Researcher: The target is a PIN domain protein from Bacteroidota: MKDKLFLDTNVVVDLLGERVPFYESVAKIATLADKGEIQLVVSALTYSTVFYLLSRFEDKEVVKEKIRKFKVIAETSDLTSKVIDKGLLSKFGDFEDSLQYYCAVNSECSILITRNGKDFKESEIPVLTPYEYLNIWNTK

The starting design is a 66-residue minibinder: PRELREPAQRQVDAVLRVPGKKGALILIEPLENQFREIGRDMGYSEEEIEEVVREIREEIERRAAQ

Predicted starting complex, target first:
């Protein structure tokens, strides 16, 4: 059964913005997904943030093309009213993080990937960095 | 330190569900470091933090050996 990884917004920004030092690990994860060896999910919220952040440094049409290519290898989890309701009731310190978390739950992700696991201390899903996930992958 | 212990126990359960039980052993040290940071952010003493961190390792090692 393939791993189904939810990528938080910062991880996707690292990938598409090629942000050192995190880019290398996330690029390897993206390669695994491109090969069909794992599944990736992101929240629909991620694309709004990625577009605004990258468009400050790159042409908007280039950013859209990066997003289009990424959507080929990753499922999008919709931001629904039920996700919002759960986020409002949650104990997450950051509201956007709560929305991402409940998108991950709603899409039945088995692992949540983030740069910083303490942002998701309320999670019932395993919370790993890209580097930590690759370490597990390499022991398979 | 119940407010530290509860989320730590949730992550122990969660990492043991990751396929490949030896994978959970690899995650012990990262998880220990994560909960040290969380405990310090919450204002717990180093002694209180290390009690919870020790429980993380012991429980993962015990359950991964089954």
């Amino acid at each position: 059964m393939k791993d189904k990884l939810f990528l938080d917004t910062n991880v996707v920004v690292d990938l598409l913005g090629e942000r050192v030092p995190f880019y290398e690990s996330v690029a390897k994860i993206a390669t695994l997904a491109d090969k069909g060896e794992i599944q990736l999910v992101v929240s629909a919220l991620t694309y709004s943030t990625v577009f605004y952040l990258l468009s400050r440094f790159e042409d908007k049409e280039v950013v859209k093309e990066k997003i289009r290519k990424f959507k080929v290898i990753a499922e999008t989890s919709d931001l629904t009213s039920k996700v919002i309701d759960k986020g409002l009731l949650s104990k997450f310190g950051d509201f956007e993080d709560s929305l991402q978390y409940y998108c991950a739950v709603n899409s039945e992700c088995s692992i949540l990937i983030t740069r910083n696991g303490k942002d998701f201390k309320e999670s019932e899903i395993p919370v790993l960095t890209p580097y930590e996930y690759l370490n597990i992958w390499n022991t398979k | 330190p119940r407010e530290l212990r509860e989320p730590a126990q949730r992550q122990v359960d969660a990492v043991l569900r990751v396929p490949g039980k030896k994978g959970a052993l690899i995650l012990i040290e990262p998880l220990e470091n994560q909960f040290r940071e969380i405990g310090r952010d919450m204002g717990y003493s180093e002694e209180e933090i290390e009690e919870v961190v020790r429980e993380i390792r012991e429980e993962i090692e015990r359950r991964a050996a089954q």

Where do the two meet?

Modeller: Two binder helices cover a site near the target's C-terminus. Helix 1 lies along the target's mostly loop segment from Glu122 to Val127. Helix 2 reaches target Gly117, Lys118 and Lys121 at one end, and Leu128, Glu132, Ile136 and Thr139 at the other. All structures here, and all effects on binding, are computed rather than measured. Each mutant is compared with the template, meaning the best design so far.

Researcher: What does E32Q, in helix 2, do?

Modeller: Predicted affinity increases, and Gln32 enters the template. The swap removes a negative charge, but neither side chain touches the target steadily, and binder Met42 loses its contact with target Lys121. The contacts don't explain the gain.

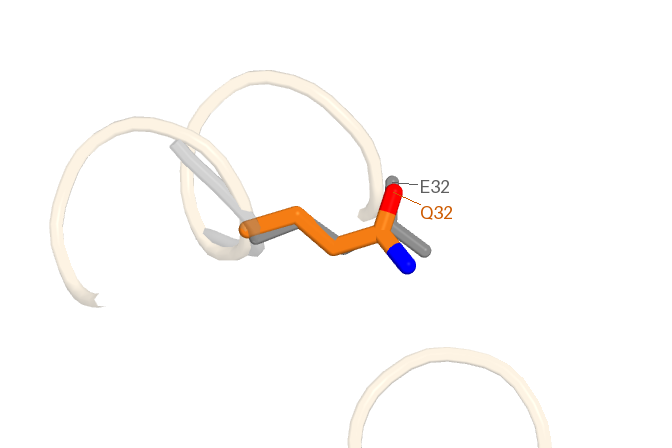
The E32Q swap, with the old side chain gray and the new one orange; target residues, blue in these close-ups, are too distant to appear here. The close-ups each come from a single predicted structure, whose polar contacts are dashed; the text goes by what most predictions agree on, which may be fewer bonds.

Researcher: And E37K, further along that helix?

Modeller: That mutant comes out far behind in the prediction. Binder Glu37 only grazes target Asn116 and Lys118, yet with lysine there the binder cannot be placed reliably. A positive charge near Lys118 may be repelled, even from the edge of the interface.

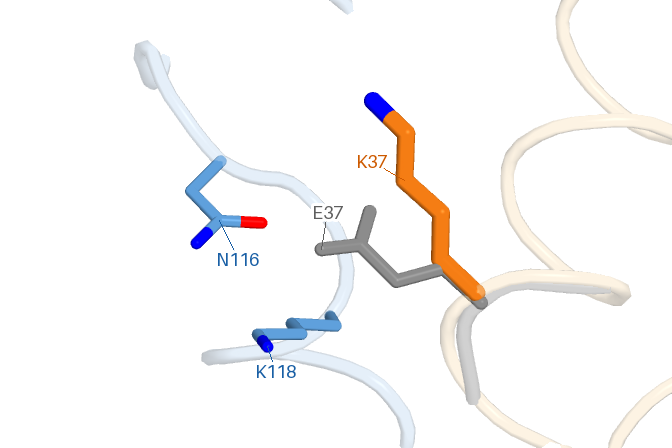
E37K overlaid on the template's pose, beside target Asn116 and Lys118.

Researcher: How does D41W fare, one turn on?

Modeller: Predicted affinity decreases sharply. Binder Asp41 forms a salt bridge with target Lys118, whereas the tryptophan mutant has no dependable bound arrangement. Losing the charge pair is a likely cause, though the bulky ring could also be hard to accommodate.

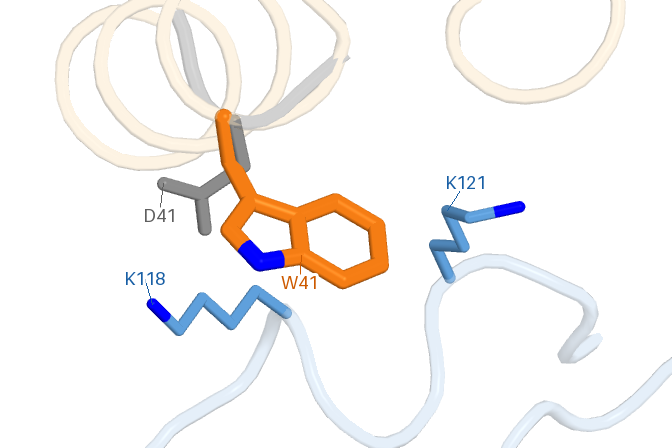
D41W superimposed on the template's pose, with target Lys118 and Lys121.

Researcher: What about P30I, earlier in helix 2?

Modeller: It falls far behind the template in the prediction. Binder Pro30 rests against target Glu132, and with isoleucine the binding geometry becomes uncertain. Proline is compact and tends to bend a helix, so it may supply a local shape that a branched side chain cannot reproduce.

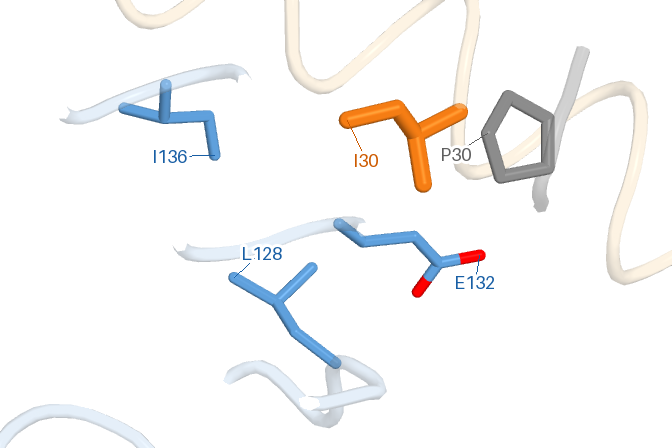
P30I with target Leu128, Glu132 and Ile136.

Researcher: What happens with L27Y in the same helix?

Modeller: Predicted affinity is about unchanged, so Leu27 stays. Tyrosine lies against target Leu128 and Ile136 just as leucine does, suggesting that this hydrophobic patch has room for a ring. Elsewhere, binder Pro7 and Arg10 gain contacts around target Lys121 and Glu122, while binder Ile26, Gln34 and Ile38 lose some packing. Those shifts may cancel out.

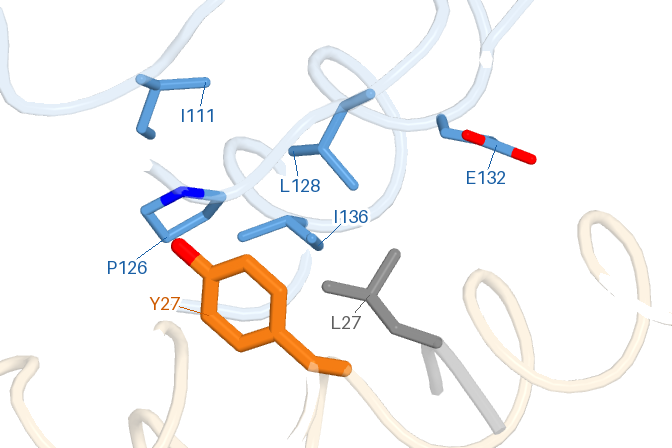
L27Y among target Ile111, Pro126, Leu128, Glu132 and Ile136.

Researcher: In helix 1, what comes of Q11N?

Modeller: A large decrease in predicted affinity. Binder Gln11 hydrogen-bonds to the backbone of target Ser123, Ile125 and Val127, and also leans on Val127. With asparagine, no convincing complex emerges. The amide is still there, but on a side chain one carbon shorter it probably cannot reach the same partners.

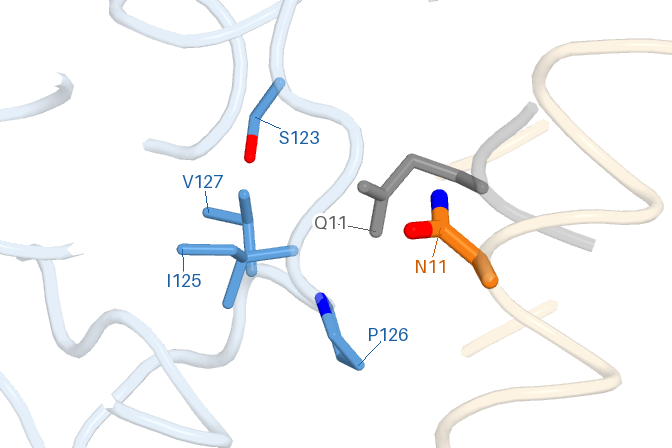
Q11N beside target Ser123, Ile125, Pro126 and Val127.

Researcher: And Q34M, in helix 2?

Modeller: Predicted affinity increases greatly, and Met34 joins Gln32 in the template. Both glutamine and methionine sit against target Gly117, so the partner is the same. Glycine has no side chain and leaves its backbone exposed. My inference is that a long, flexible stretch of nonpolar atoms covers that surface better than glutamine does.

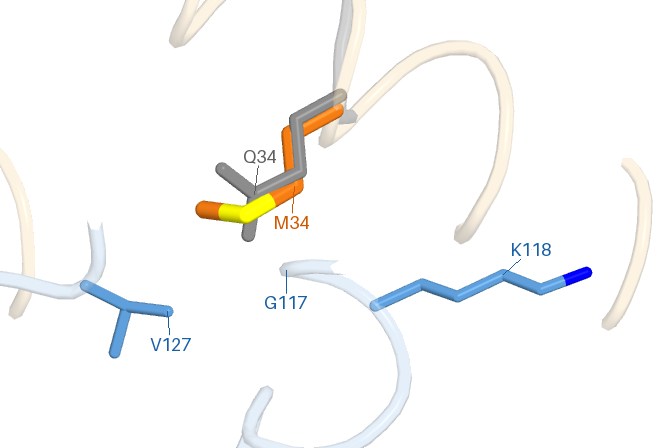
Q34M with target Gly117, Lys118 and Val127.

Researcher: What does I38F do, a turn away?

Modeller: The prediction puts it far behind. Binder Ile38 nestles against both target Lys118 and Lys121, while phenylalanine keeps only Lys121. The carbon stems of lysines offer a hydrophobic surface, and isoleucine seems to fit this pair better than a large, flat ring.

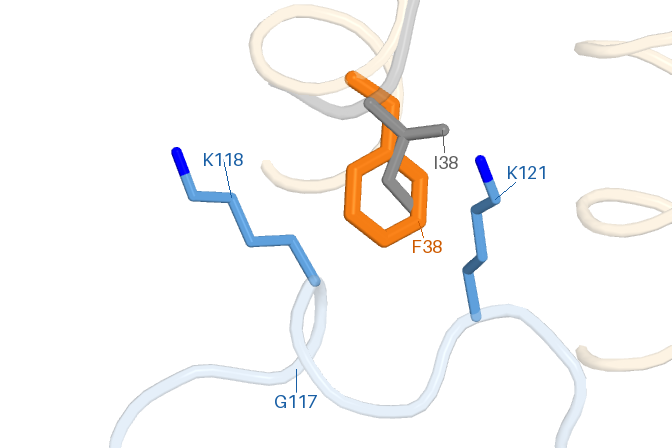
I38F near target Gly117, Lys118 and Lys121.

Researcher: Back at position 30, how does P30E compare?

Modeller: Predicted affinity decreases steeply. Proline's contact with target Glu132 gives way to a binder with no well-defined placement. Repulsion between the glutamates could contribute, but uncharged isoleucine also does badly here, so the loss of proline's shape is the simpler shared explanation.

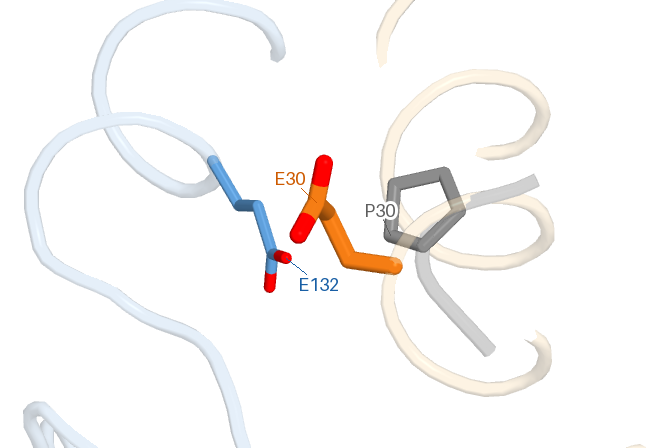
P30E laid over the template's pose, next to target Glu132.

Researcher: And I38E?

Modeller: This mutant ends up far behind in the prediction. Binder Glu38 touches target Lys121 and forms a salt bridge with it, but gives up isoleucine's packing against target Lys118. Phenylalanine loses that same contact, which suggests that spanning both lysines matters more than pairing with the charge of one.

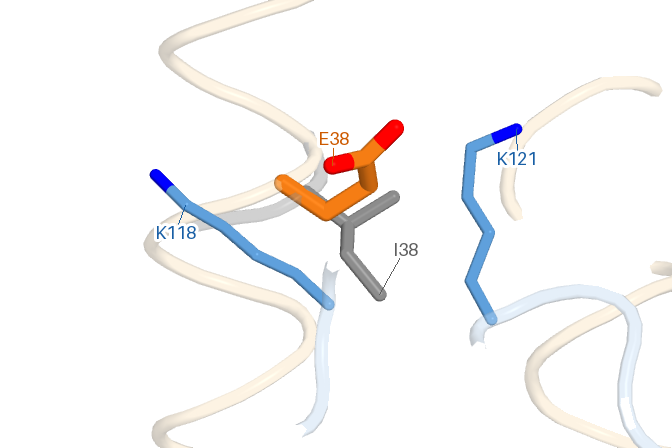
I38E with target Lys118 and Lys121.

Researcher: What does Q11N do now that the template carries Met34?

Modeller: Predicted affinity again decreases greatly. This time there is an interpretable complex, in which binder Asn11 hydrogen-bonds to the backbone of target Lys121 in place of Ser123, Ile125 and Val127. Binder Leu27 picks up target Glu132, and binder Ile26 leaves target Thr139. The shorter amide finds a partner, but apparently cannot replace glutamine's network.

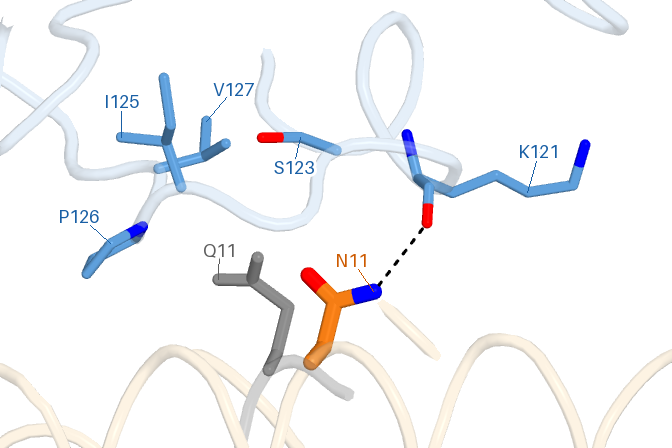
Q11N with target Lys121, Ser123, Ile125, Pro126 and Val127.

Researcher: How about V18R, further along helix 1?

Modeller: It trails the template by a wide margin in the prediction. Binder Val18 contacts target Ile111 in the current template, and the arginine mutant has no trustworthy docked position. A long, charged side chain is probably a poor match for this small hydrophobic spot.

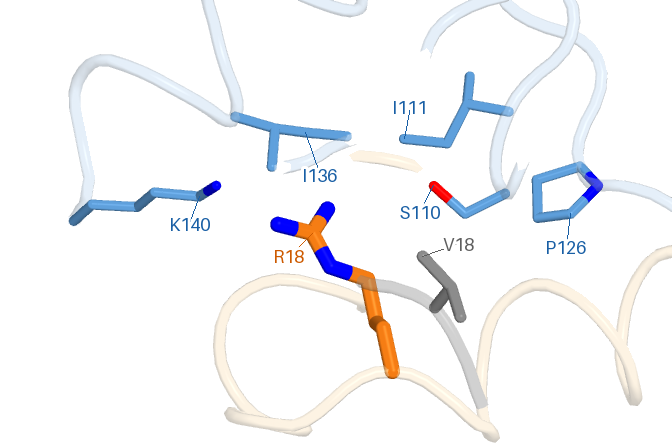
V18R overlaid on the template's pose, with target Ser110, Ile111, Pro126, Ile136 and Lys140.

Researcher: And the neighbouring swap, P19L?

Modeller: It comes out ahead in the prediction, so the template now carries Leu19, Gln32 and Met34. Proline touches target Ile136, whereas leucine reaches target Leu128. Binder Val15 also gains a contact with target Pro126, and binder Val18 with target Ser110. Leucine's hydrophobic reach, perhaps helped by a more regular helix, may seat this end of helix 1 better.

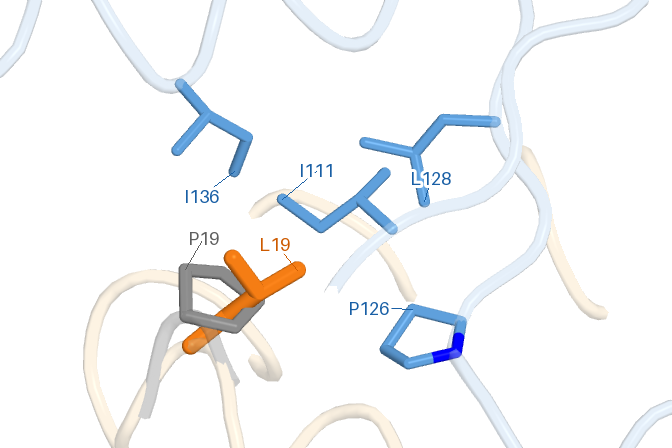
P19L among target Ile111, Pro126, Leu128 and Ile136.

Researcher: What is the effect of M34P?

Modeller: Predicted affinity decreases. Proline still meets target Gly117, and contacts appear elsewhere with target Lys121 and Glu132. However, binder Gln11 loses its hydrogen bond to target Ser123, and binder Val18 parts from target Ile111. Proline may cover the glycine less well, or distort helix 2 enough to shift the wider interface.

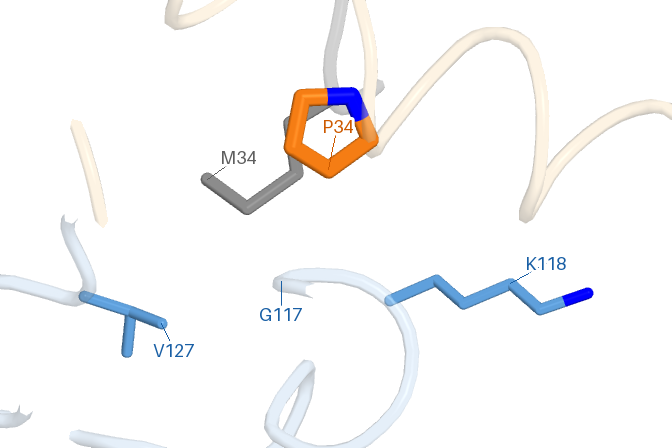
M34P beside target Gly117, Lys118 and Val127.

Researcher: And A14T, in helix 1?

Modeller: The mutant comes out behind in the prediction. Binder Ala14 fits against target Ile125 and Pro126, and threonine keeps both while adding Glu124. But binder Gln11 stops packing against target Val127, and target Ile111 trades binder Val18 for Leu19. The larger, branched side chain may nudge the helix out of its close fit.

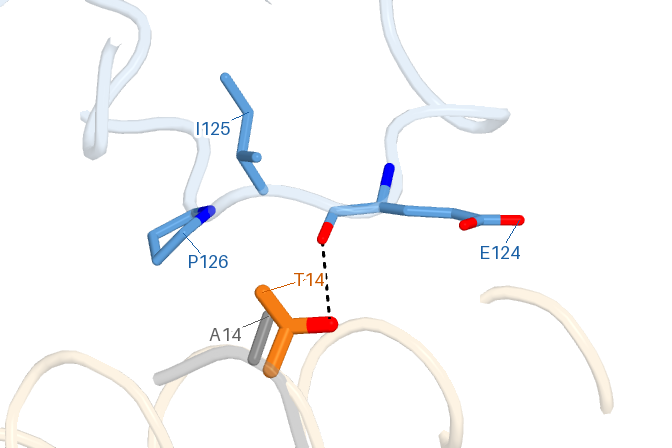
A14T with target Glu124, Ile125 and Pro126.

Researcher: Returning to helix 2, what does E37D give?

Modeller: Essentially a tie in the prediction, and Glu37 is kept. Aspartate settles against target Lys118, which glutamate only brushes, while binder Val18 loses target Ile111. Taken with E37K, this suggests that charge matters more here than side-chain length.

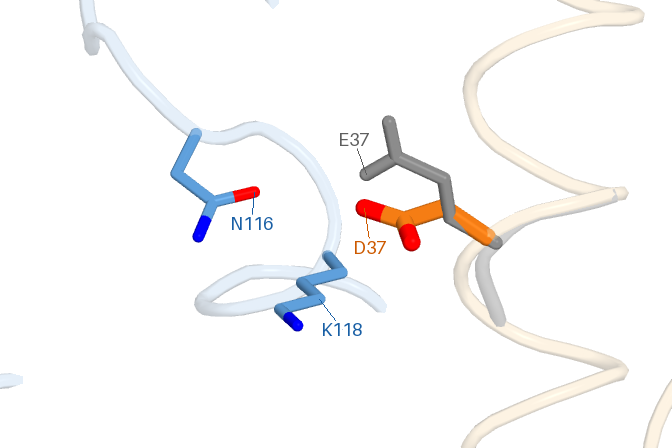
E37D near target Asn116 and Lys118.

Researcher: How does M34R do?

Modeller: Predicted affinity holds about level, so Met34 remains. Arginine keeps the contact with target Gly117, extends to Lys118 and Val127, hydrogen-bonds to the Val127 backbone and forms a salt bridge with Glu132. Binder Leu19 and Leu27 also gain packing, on target Ile111 and Glu132 respectively. Arginine's long stem may stand in for methionine, while the cost of stripping water from its charged tip offsets the new bonds.

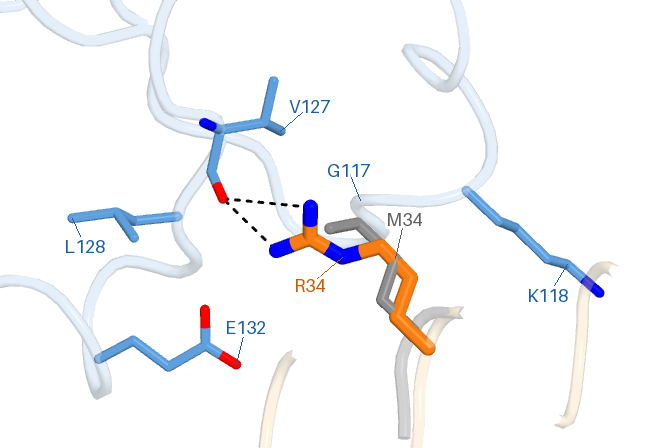
M34R with target Gly117, Lys118, Val127, Leu128 and Glu132.

Researcher: And Q11I, in helix 1?

Modeller: Predicted affinity decreases by a lot. Isoleucine touches only target Ser123, giving up glutamine's hydrogen bonds to the target backbone and its packing against Pro126 and Val127. New contacts from binder Leu19 to target Pro126 and binder Met42 to target Lys121 do not make up for it. Together with Q11N, this implies that the position needs both reach and a polar tip.

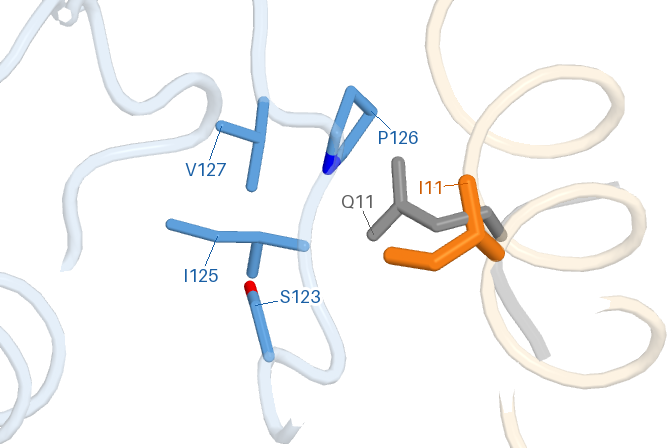
Q11I beside target Ser123, Ile125, Pro126 and Val127.

Researcher: Which design is best overall?

Modeller: The one carrying P19L, E32Q and Q34M. It comes out far ahead of the starting design in the prediction, and its interface is modelled with confidence. Its sequence is: PRELREPAQRQVDAVLRVLGKKGALILIEPLQNMFREIGRDMGYSEEEIEEVVREIREEIERRAAQ

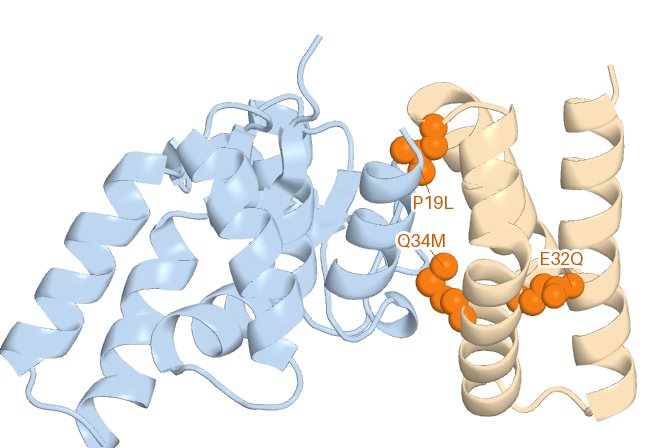
The whole final complex, with the target pale blue, the binder pale orange and the side chains changed by P19L, E32Q and Q34M as orange spheres.

Researcher: So what does this target want from a binder?

Modeller: On binder helix 1, the predictions favor glutamine at 11, hydrogen-bonded to the backbone of target Ser123, Ile125 and Val127. Around it they favor a small alanine at 14 and hydrophobic side chains at 18 and 19, where valine and leucine cover target Ile111, Pro126 and Leu128. Binder Arg10 pairs with target Glu122 and binder Arg17 bonds to the backbone of target Glu124, though no swap tests either.

On helix 2, they favor leucine or tyrosine at 27, proline at 30, and a long, flexible side chain at 34 over target Gly117, with methionine and arginine about equal. Isoleucine at 38 spans target Lys118 and Lys121, and acidic residues at 37 and 41 complement Lys118. Glutamine is preferred to glutamate at 32, for no evident reason.

The predictions argue against shortening Gln11 or making it nonpolar, adding bulk at 14, putting a positive charge at 18 or 37, replacing Pro30, introducing proline at 34, or trading Asp41 for a large aromatic. At 38, they disfavor both a ring and an acid, even one that gains a salt bridge.